Interviewer: The target is a DUF6457 domain-containing protein from Demequina: MTEPATLDDWTAAVEAALGLAPGTVDTDAVLDLVREVAHGVMRPAGPIAAYLVGYAAGAARTDPHDGILAVEELVNGWESP

The starting binder is an antibody Fv: VH: QVQLVQSGAEVKKPGSSVKVSCKASGGRSKIKRVSWVRQAPGQGLEWMGWIKIRFDKTNYAQKFQGRVIITADESSNTAYMELNSLKSEDTAVYYCAKREYRLIPEGGRLKTEESYIWGQGTMVTVSS VL: DIVLTQTPLSLPVSLGDQASISCRSSQSLLNAFGVNYLHWYLQKPGQSPKLLIYKASNRASGVPDRFSGSGSGTDFTLKISRVEAEDLGVYFCSQNIHSFPITFGAGTKLELK

A model of the two together, with the target as the first chain:
Amino acid sequence: MTEPATLDDWTAAVEAALGLAPGTVDTDAVLDLVREVAHGVMRPAGPIAAYLVGYAAGAARTDPHDGILAVEELVNGWESP
Amino acid sequence: QVQLVQSGAEVKKPGSSVKVSCKASGGRSKIKRVSWVRQAPGQGLEWMGWIKIRFDKTNYAQKFQGRVIITADESSNTAYMELNSLKSEDTAVYYCAKREYRLIPEGGRLKTEESYIWGQGTMVTVSS
Amino acid sequence: DIVLTQTPLSLPVSLGDQASISCRSSQSLLNAFGVNYLHWYLQKPGQSPKLLIYKASNRASGVPDRFSGSGSGTDFTLKISRVEAEDLGVYFCSQNIHSFPITFGAGTKLELK
Repeated sequence: MTEPATLDDWTAAVEAALGLAPGTVDTDAVLDLVREVAHGVMRPAGPIAAYLVGYAAGAARTDPHDGILAVEELVNGWESP
Repeated sequence: QVQLVQSGAEVKKPGSSVKVSCKASGGRSKIKRVSWVRQAPGQGLEWMGWIKIRFDKTNYAQKFQGRVIITADESSNTAYMELNSLKSEDTAVYYCAKREYRLIPEGGRLKTEESYIWGQGTMVTVSS
Repeated sequence: DIVLTQTPLSLPVSLGDQASISCRSSQSLLNAFGVNYLHWYLQKPGQSPKLLIYKASNRASGVPDRFSGSGSGTDFTLKISRVEAEDLGVYFCSQNIHSFPITFGAGTKLELK
């Protein structure tokens, strides 16, 4: 590889640096989550939600998809003041 | 308010199949995960499985593995549960249910409350 | 699968009585953050179940403060401080500590003596 040109290359490098297995992150799921939170709440909330989902899944040893769904369900309630 | 509306009661013969629908309506509700739970007459509640709709990922209780198929249609906001090879012991009310969050004021901040919304139930009777 | 054992299975009361229902789990329902994944439902005759208490001690929206939940790990209690006619029905505990499979207790029927 003459240079890291893709998001996948970056993500793999981060996983390796953190001692995580290759493919730990579901990148498309995280990006979709961030987009939905940014639209339904506010832009800075997206990265924060992604961090919290990852933290919860790691510490509780649960599927990150469960956290993603829970946050997306919360966004639905947030839009209904 | 969000409501889950299920298809009507069905009478089926042993060996046949049933497919129950569960449509979410009201507000801007988008179903993300739907569980199916059944209750035989005079009996307790029995979780059958769920679908994580965006990921098209299902998990089934071991008892129903191989006989139950849970699907969803995002465009119509509807989940489905199909139970195959029906037996008389499958006679029950079948419910769909989903998680809901509510935001309430508390001390100048917002607090989240969890809730679960259940459909009205669909009676499925299996008799010869 | 995690087994939830409710006692009693039938609880006859007079209106105004205090009621107490137990749920014991075959495994701990306490997660790494100290949150108990044990929930209580009421099912009135002919109706769908309704969430009363989530995560052991939190009242769901619209649930009167005469309902309270307590306990941790494997032992949980639902209390009704003063039973009203609208409280009659079957109470179920439920758990989702590992996300799935979800399991339920057999139920406790709260009924008039």

How does it sit?

Designer: All structures and binding effects here are computed, not measured. Numbering runs sequentially along each chain, with binder residues marked VH or VL.

The Fv covers an acidic, largely helical surface. Salt bridges join VH K32 to target E36 and E72, VH R33 and K52 to target D66, VH R54 to target D32 and E72, VH K57 to target D63, and VH R99 to target E73. Aromatic side chains and leucines supply packing.

Interviewer: With that as the template, what does VH K57I+L103W+L110P do?

Designer: It brings a large predicted loss. In the template, VH K57 pairs with target D63 and hydrogen-bonds to H65, while both leucines rest against target W78. The variant cannot be placed reliably, and no single mutation can be blamed.

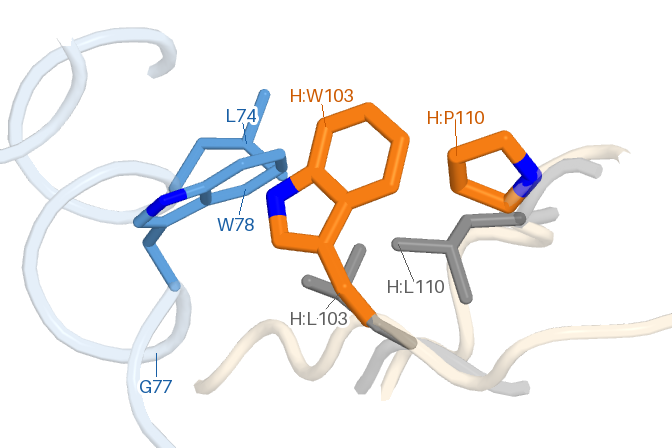
VH L103W+L110P near target L74, G77 and W78, with old side chains gray, new ones orange and target residues blue. Dashes in these pictures mark polar contacts in a single prediction; the description keeps to bonds found in a majority of the models.

Interviewer: And VH R54N+T112W?

Designer: The predicted effect is strongly negative. Asparagine lacks the charge that pairs VH R54 with target D32 and E72, and tryptophan adds bulk where VH T112 only grazes target L74. Either could matter, but the new pose is uncertain.

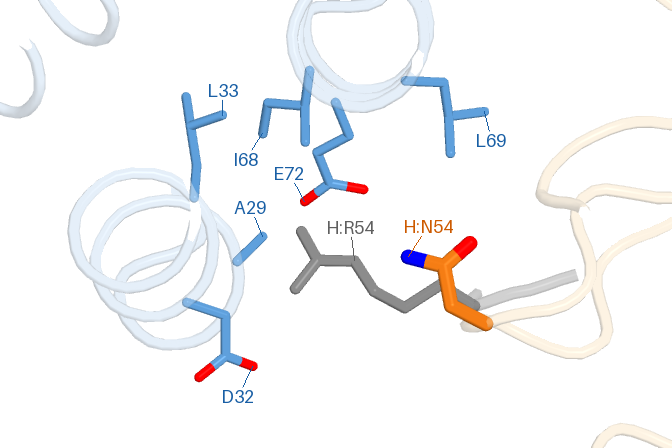
VH R54N overlaid near target A29, D32 and E72.

Interviewer: What about VH R28L + VL S99L?

Designer: That is a far poorer predicted binder. VH R28 only brushes target E79, whereas VL S99 hydrogen-bonds to target D66, which a leucine side chain cannot do. That may contribute, though no dependable pose emerges.

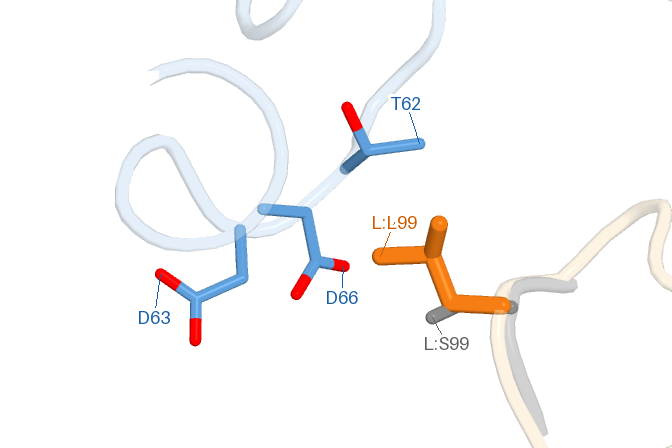
VL S99L overlaid near target T62, D63 and D66.

Interviewer: How does VH Y101K+L103S fare?

Designer: It is predicted to bind much more weakly. The tyrosine lies against target E73 and L74, and the leucine against W78. The replacements plausibly give up nonpolar packing, although their placement is unresolved.

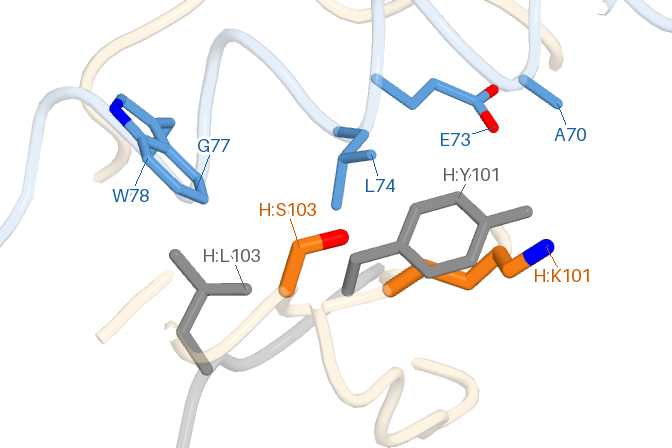
VH Y101K+L103S overlaid near target E73, L74 and W78.

Interviewer: And VH K30R+R99N + VL A32N?

Designer: The predicted effect is about neutral, so the template stays. VH 30 loses its backbone hydrogen bond to target N76, and VH 99 its salt bridge to E73. VH S29 and K98 take over those partners, and VL N32 bonds to the backbone of target A59, perhaps compensating.

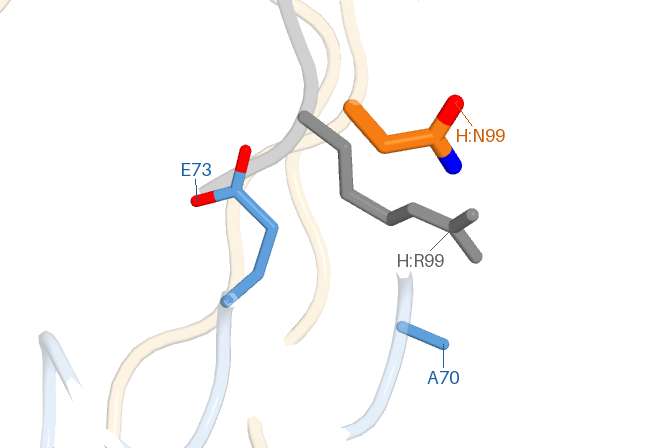
VH R99N near target A70 and E73.

Interviewer: What does VH F55Y do?

Designer: It is predicted to be tolerated, without a gain, and is not kept. The ring still meets target A29, H65 and L69 but leaves I68, and VH R54 loses its hydrogen bond to the backbone of target A29.

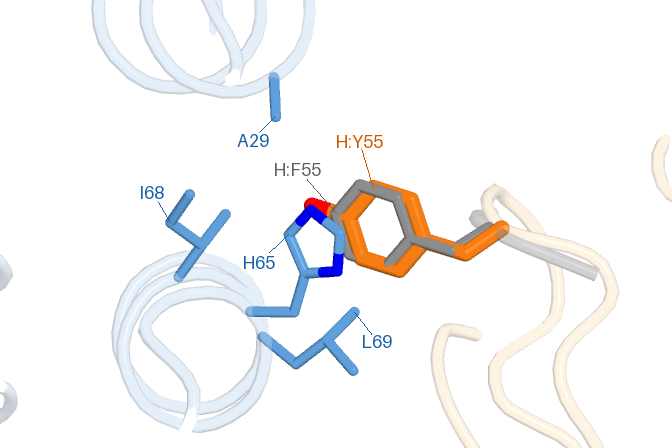
VH F55Y near target A29, H65, I68 and L69.

Interviewer: What about VH R99D+Y101L?

Designer: That gives a predicted gain and becomes the template. VH 99 gives up its salt bridge with target E73, while the leucine covers A70 as well as E73 and L74. VH K32 switches from target E36 and E72 to E73 and also meets L69, and VH S29 replaces VH K30 on target N76. This trial alone cannot apportion the credit.

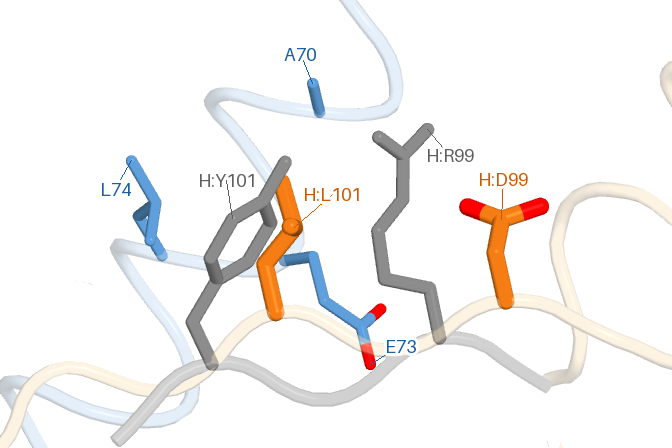
VH R99D+Y101L near target A70, E73 and L74.

Interviewer: And VH K57H+L101W?

Designer: The pair is predicted to be very damaging. Histidine keeps the hydrogen bond to target H65 but loses the salt bridge to D63, while tryptophan touches the same residues as leucine. The missing charge, the added bulk or both may be responsible.

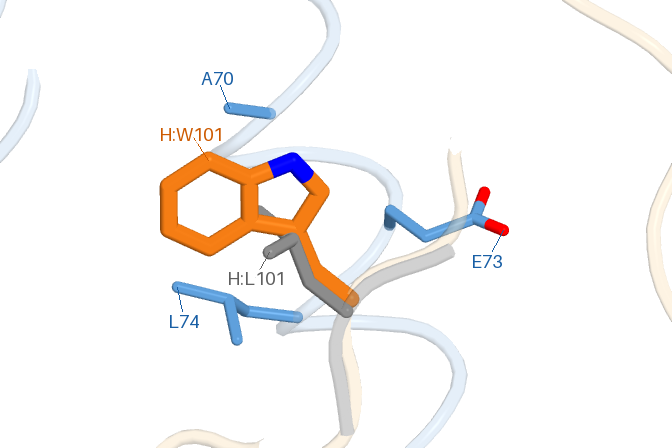
VH L101W near target A70, E73 and L74.

Interviewer: How about VH L101Y?

Designer: It is predicted to bind more tightly and is carried forward. Tyrosine also covers target A70, E73 and L74, possibly fitting better. VH K32 now packs against target E73 without a salt bridge, and VH E100 no longer sits near that like charge. This template differs from the start only by VH R99D, so that mutation is itself predicted to be advantageous.

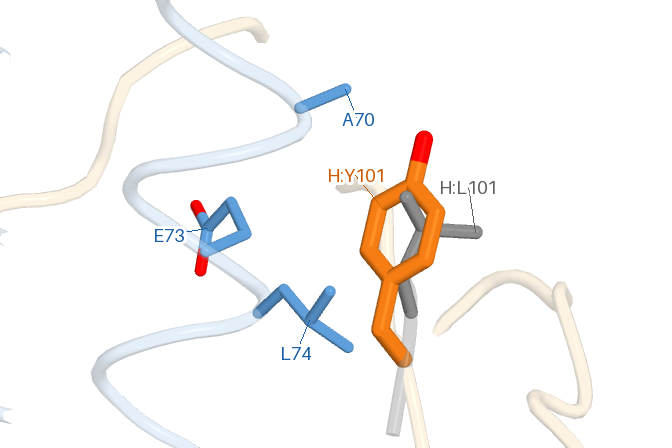
VH L101Y near target A70, E73 and L74.

Interviewer: What does VH F55Y do on this template?

Designer: Predicted binding is again essentially unchanged, and phenylalanine stays. Both rings lie against target A29, H65 and L69, so the hydroxyl appears to add little.

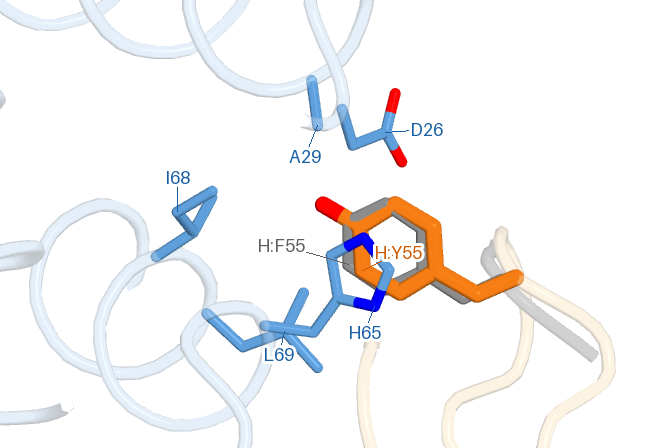
VH F55Y near target A29, H65 and L69.

Interviewer: And VH K52R+F55L?

Designer: The predicted effect is negative. VH K52 bridges target D63 and D66 and touches L69, whereas arginine finds no stable partner. The pose changes, putting the leucine against target D32, R35 and E36. Keeping charge and hydrophobicity is apparently not enough to hold the original fit.

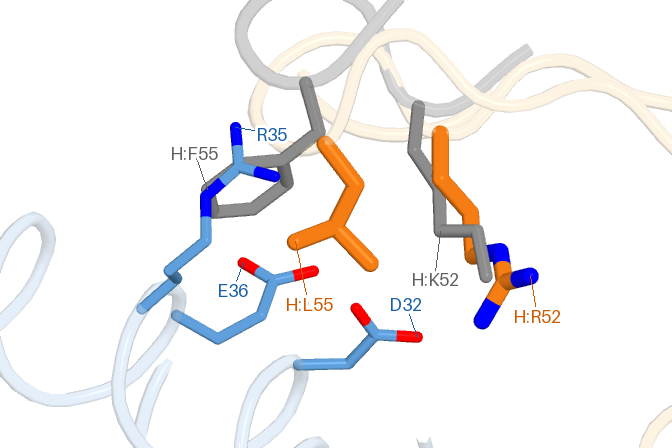
VH K52R+F55L in an overlay with target D32, R35 and E36.

Interviewer: What about VH R28Y+K57H+D99N?

Designer: A large predicted loss follows. VH R28 and D99 hardly reach the target, so losing the salt bridge from VH K57 to target D63 is a tempting explanation. With three mutations and no trustworthy pose, it remains a guess.

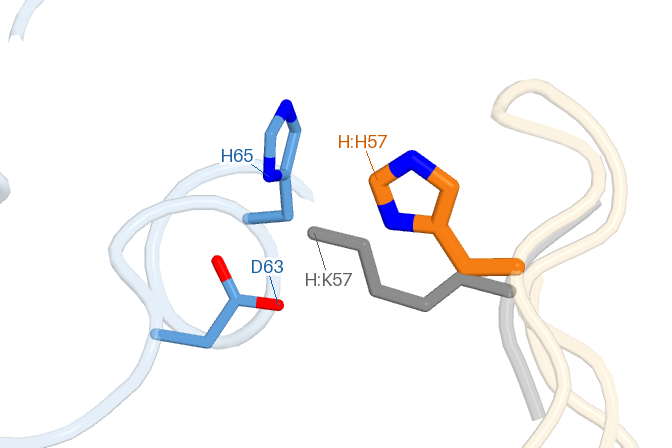
VH K57H near target D63 and H65.

Interviewer: And VH R28K?

Designer: It makes no clear predicted difference and is not adopted. Arginine skims target E79 and S80, and lysine makes no lasting contact, as suits a peripheral position.

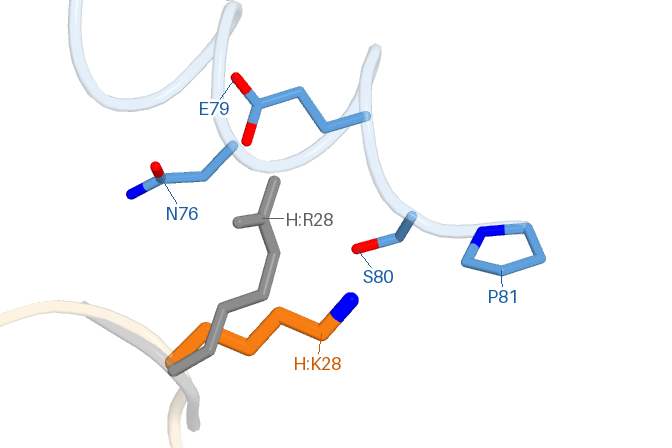
VH R28K near target E79 and S80.

Interviewer: How does VH T112V fare?

Designer: It is a poorer predicted binder. Valine packs against target L74, which threonine only grazes, but VH L103 loses that contact and VH E100 approaches target E73. Charge repulsion and displaced packing may outweigh the new contact.

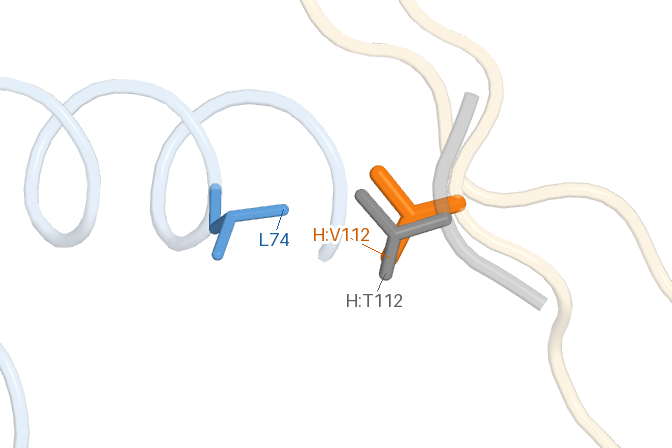
VH T112V near target L74.

Interviewer: What does VH K32L do?

Designer: It is predicted to bind far more weakly. Leucine keeps the packing against target L69, E72 and E73, but VH S29 loses its hydrogen bond to target N76. A positive charge probably suits those glutamates even without a direct salt bridge.

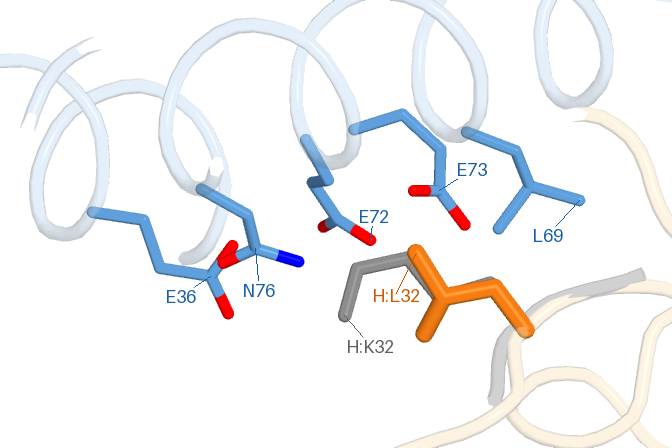
VH K32L near target L69, E72, E73 and N76.

Interviewer: And VH D99E?

Designer: That is a predicted loss. Either acid makes only glancing contact with target E73, and VH F55 even gains packing against target I68. The contacts do not explain this result.

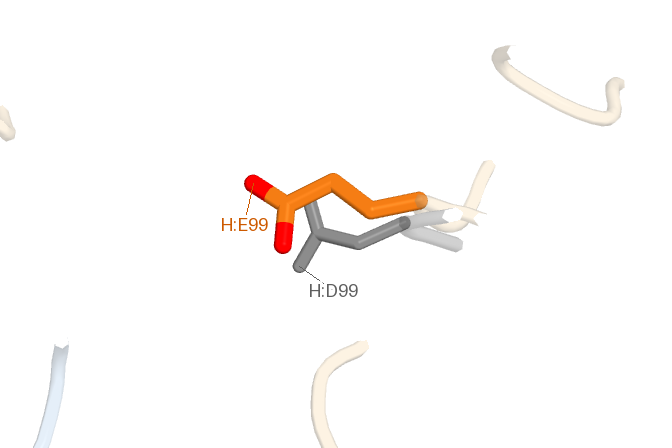
VH D99E, with no target residue close enough to be drawn.

Interviewer: What about VH R54K+F55Y + VL S99N?

Designer: This is a better predicted binder, and it becomes the template. Lysine keeps the salt bridges to target D32 and E72, and tyrosine keeps the ring's contacts. VL N99 retains the hydrogen bond to target D66 and adds packing against T62 and D66. That packing could explain the gain, but neither VL S99N nor VH R54K is tested alone.

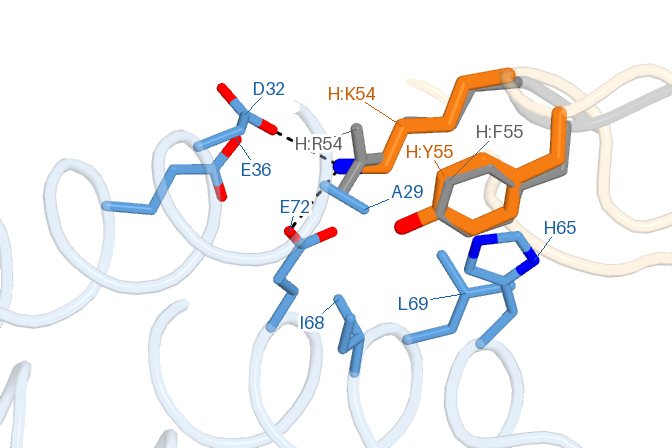
VH R54K+F55Y near target A29, D32, H65, L69 and E72.

Interviewer: And VH S29V+Y101R + VL F33Y?

Designer: The predicted effect is strongly negative. Valine touches target N76 without serine's hydrogen bond, and arginine meets the same residues as VH Y101 without an aromatic ring. VL Y33 largely loses the packing against target Y55 and A59, as VL N99 does against target D66. Any of these could contribute.

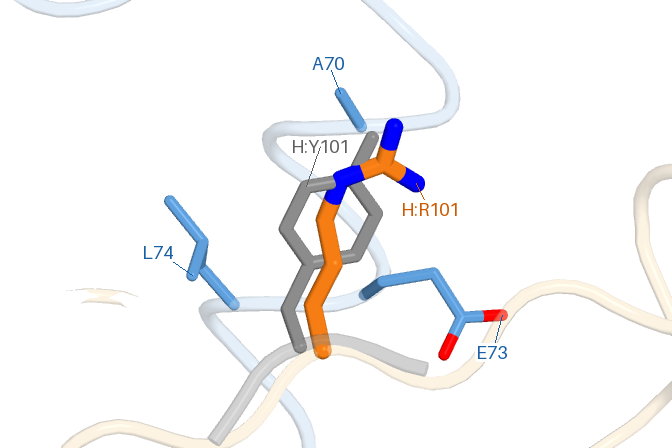
VH Y101R near target A70, E73 and L74.

Interviewer: Which design is best overall?

Designer: The one carrying VH R54K+F55Y+R99D + VL S99N. It is a far better predicted binder than the start, with moderate confidence in the modelled interface. Its sequence is: VH: QVQLVQSGAEVKKPGSSVKVSCKASGGRSKIKRVSWVRQAPGQGLEWMGWIKIKYDKTNYAQKFQGRVIITADESSNTAYMELNSLKSEDTAVYYCAKDEYRLIPEGGRLKTEESYIWGQGTMVTVSS VL: DIVLTQTPLSLPVSLGDQASISCRSSQSLLNAFGVNYLHWYLQKPGQSPKLLIYKASNRASGVPDRFSGSGSGTDFTLKISRVEAEDLGVYFCSQNIHNFPITFGAGTKLELK

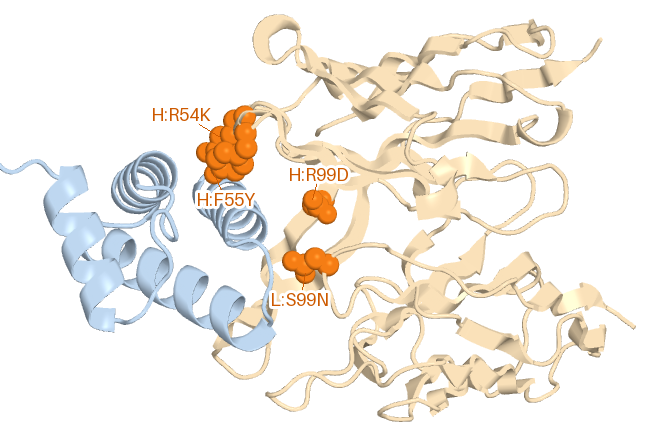
The whole final complex, with the target pale blue, the binder pale orange and side chains that differ from the start as orange spheres.

Interviewer: What does this target want from a binder?

Designer: The predictions favor positive side chains facing its acids: VH R33, K52 and K57 at target D63 and D66, VH K54 at target D32 and E72, and VH K32 and K98 around target E73. At VH 99, however, they prefer aspartate to arginine or glutamate.

For packing, they favor phenylalanine or tyrosine at VH 55 against target A29, H65 and L69, and tyrosine at VH 101 against target A70, E73 and L74. The best design also keeps VH L103 and L110 on target W78, and VL F33 on target Y55 and A59. Small polar side chains, VH S29 and VL N99, hydrogen-bond to target N76 and D66 respectively.

The predictions argue against leucine at VH 32 and valine at VH 112. Less certainly, since those mutations come in groups, they disfavor removing the charge at VH 54 or 57, or replacing the leucines that cover target W78.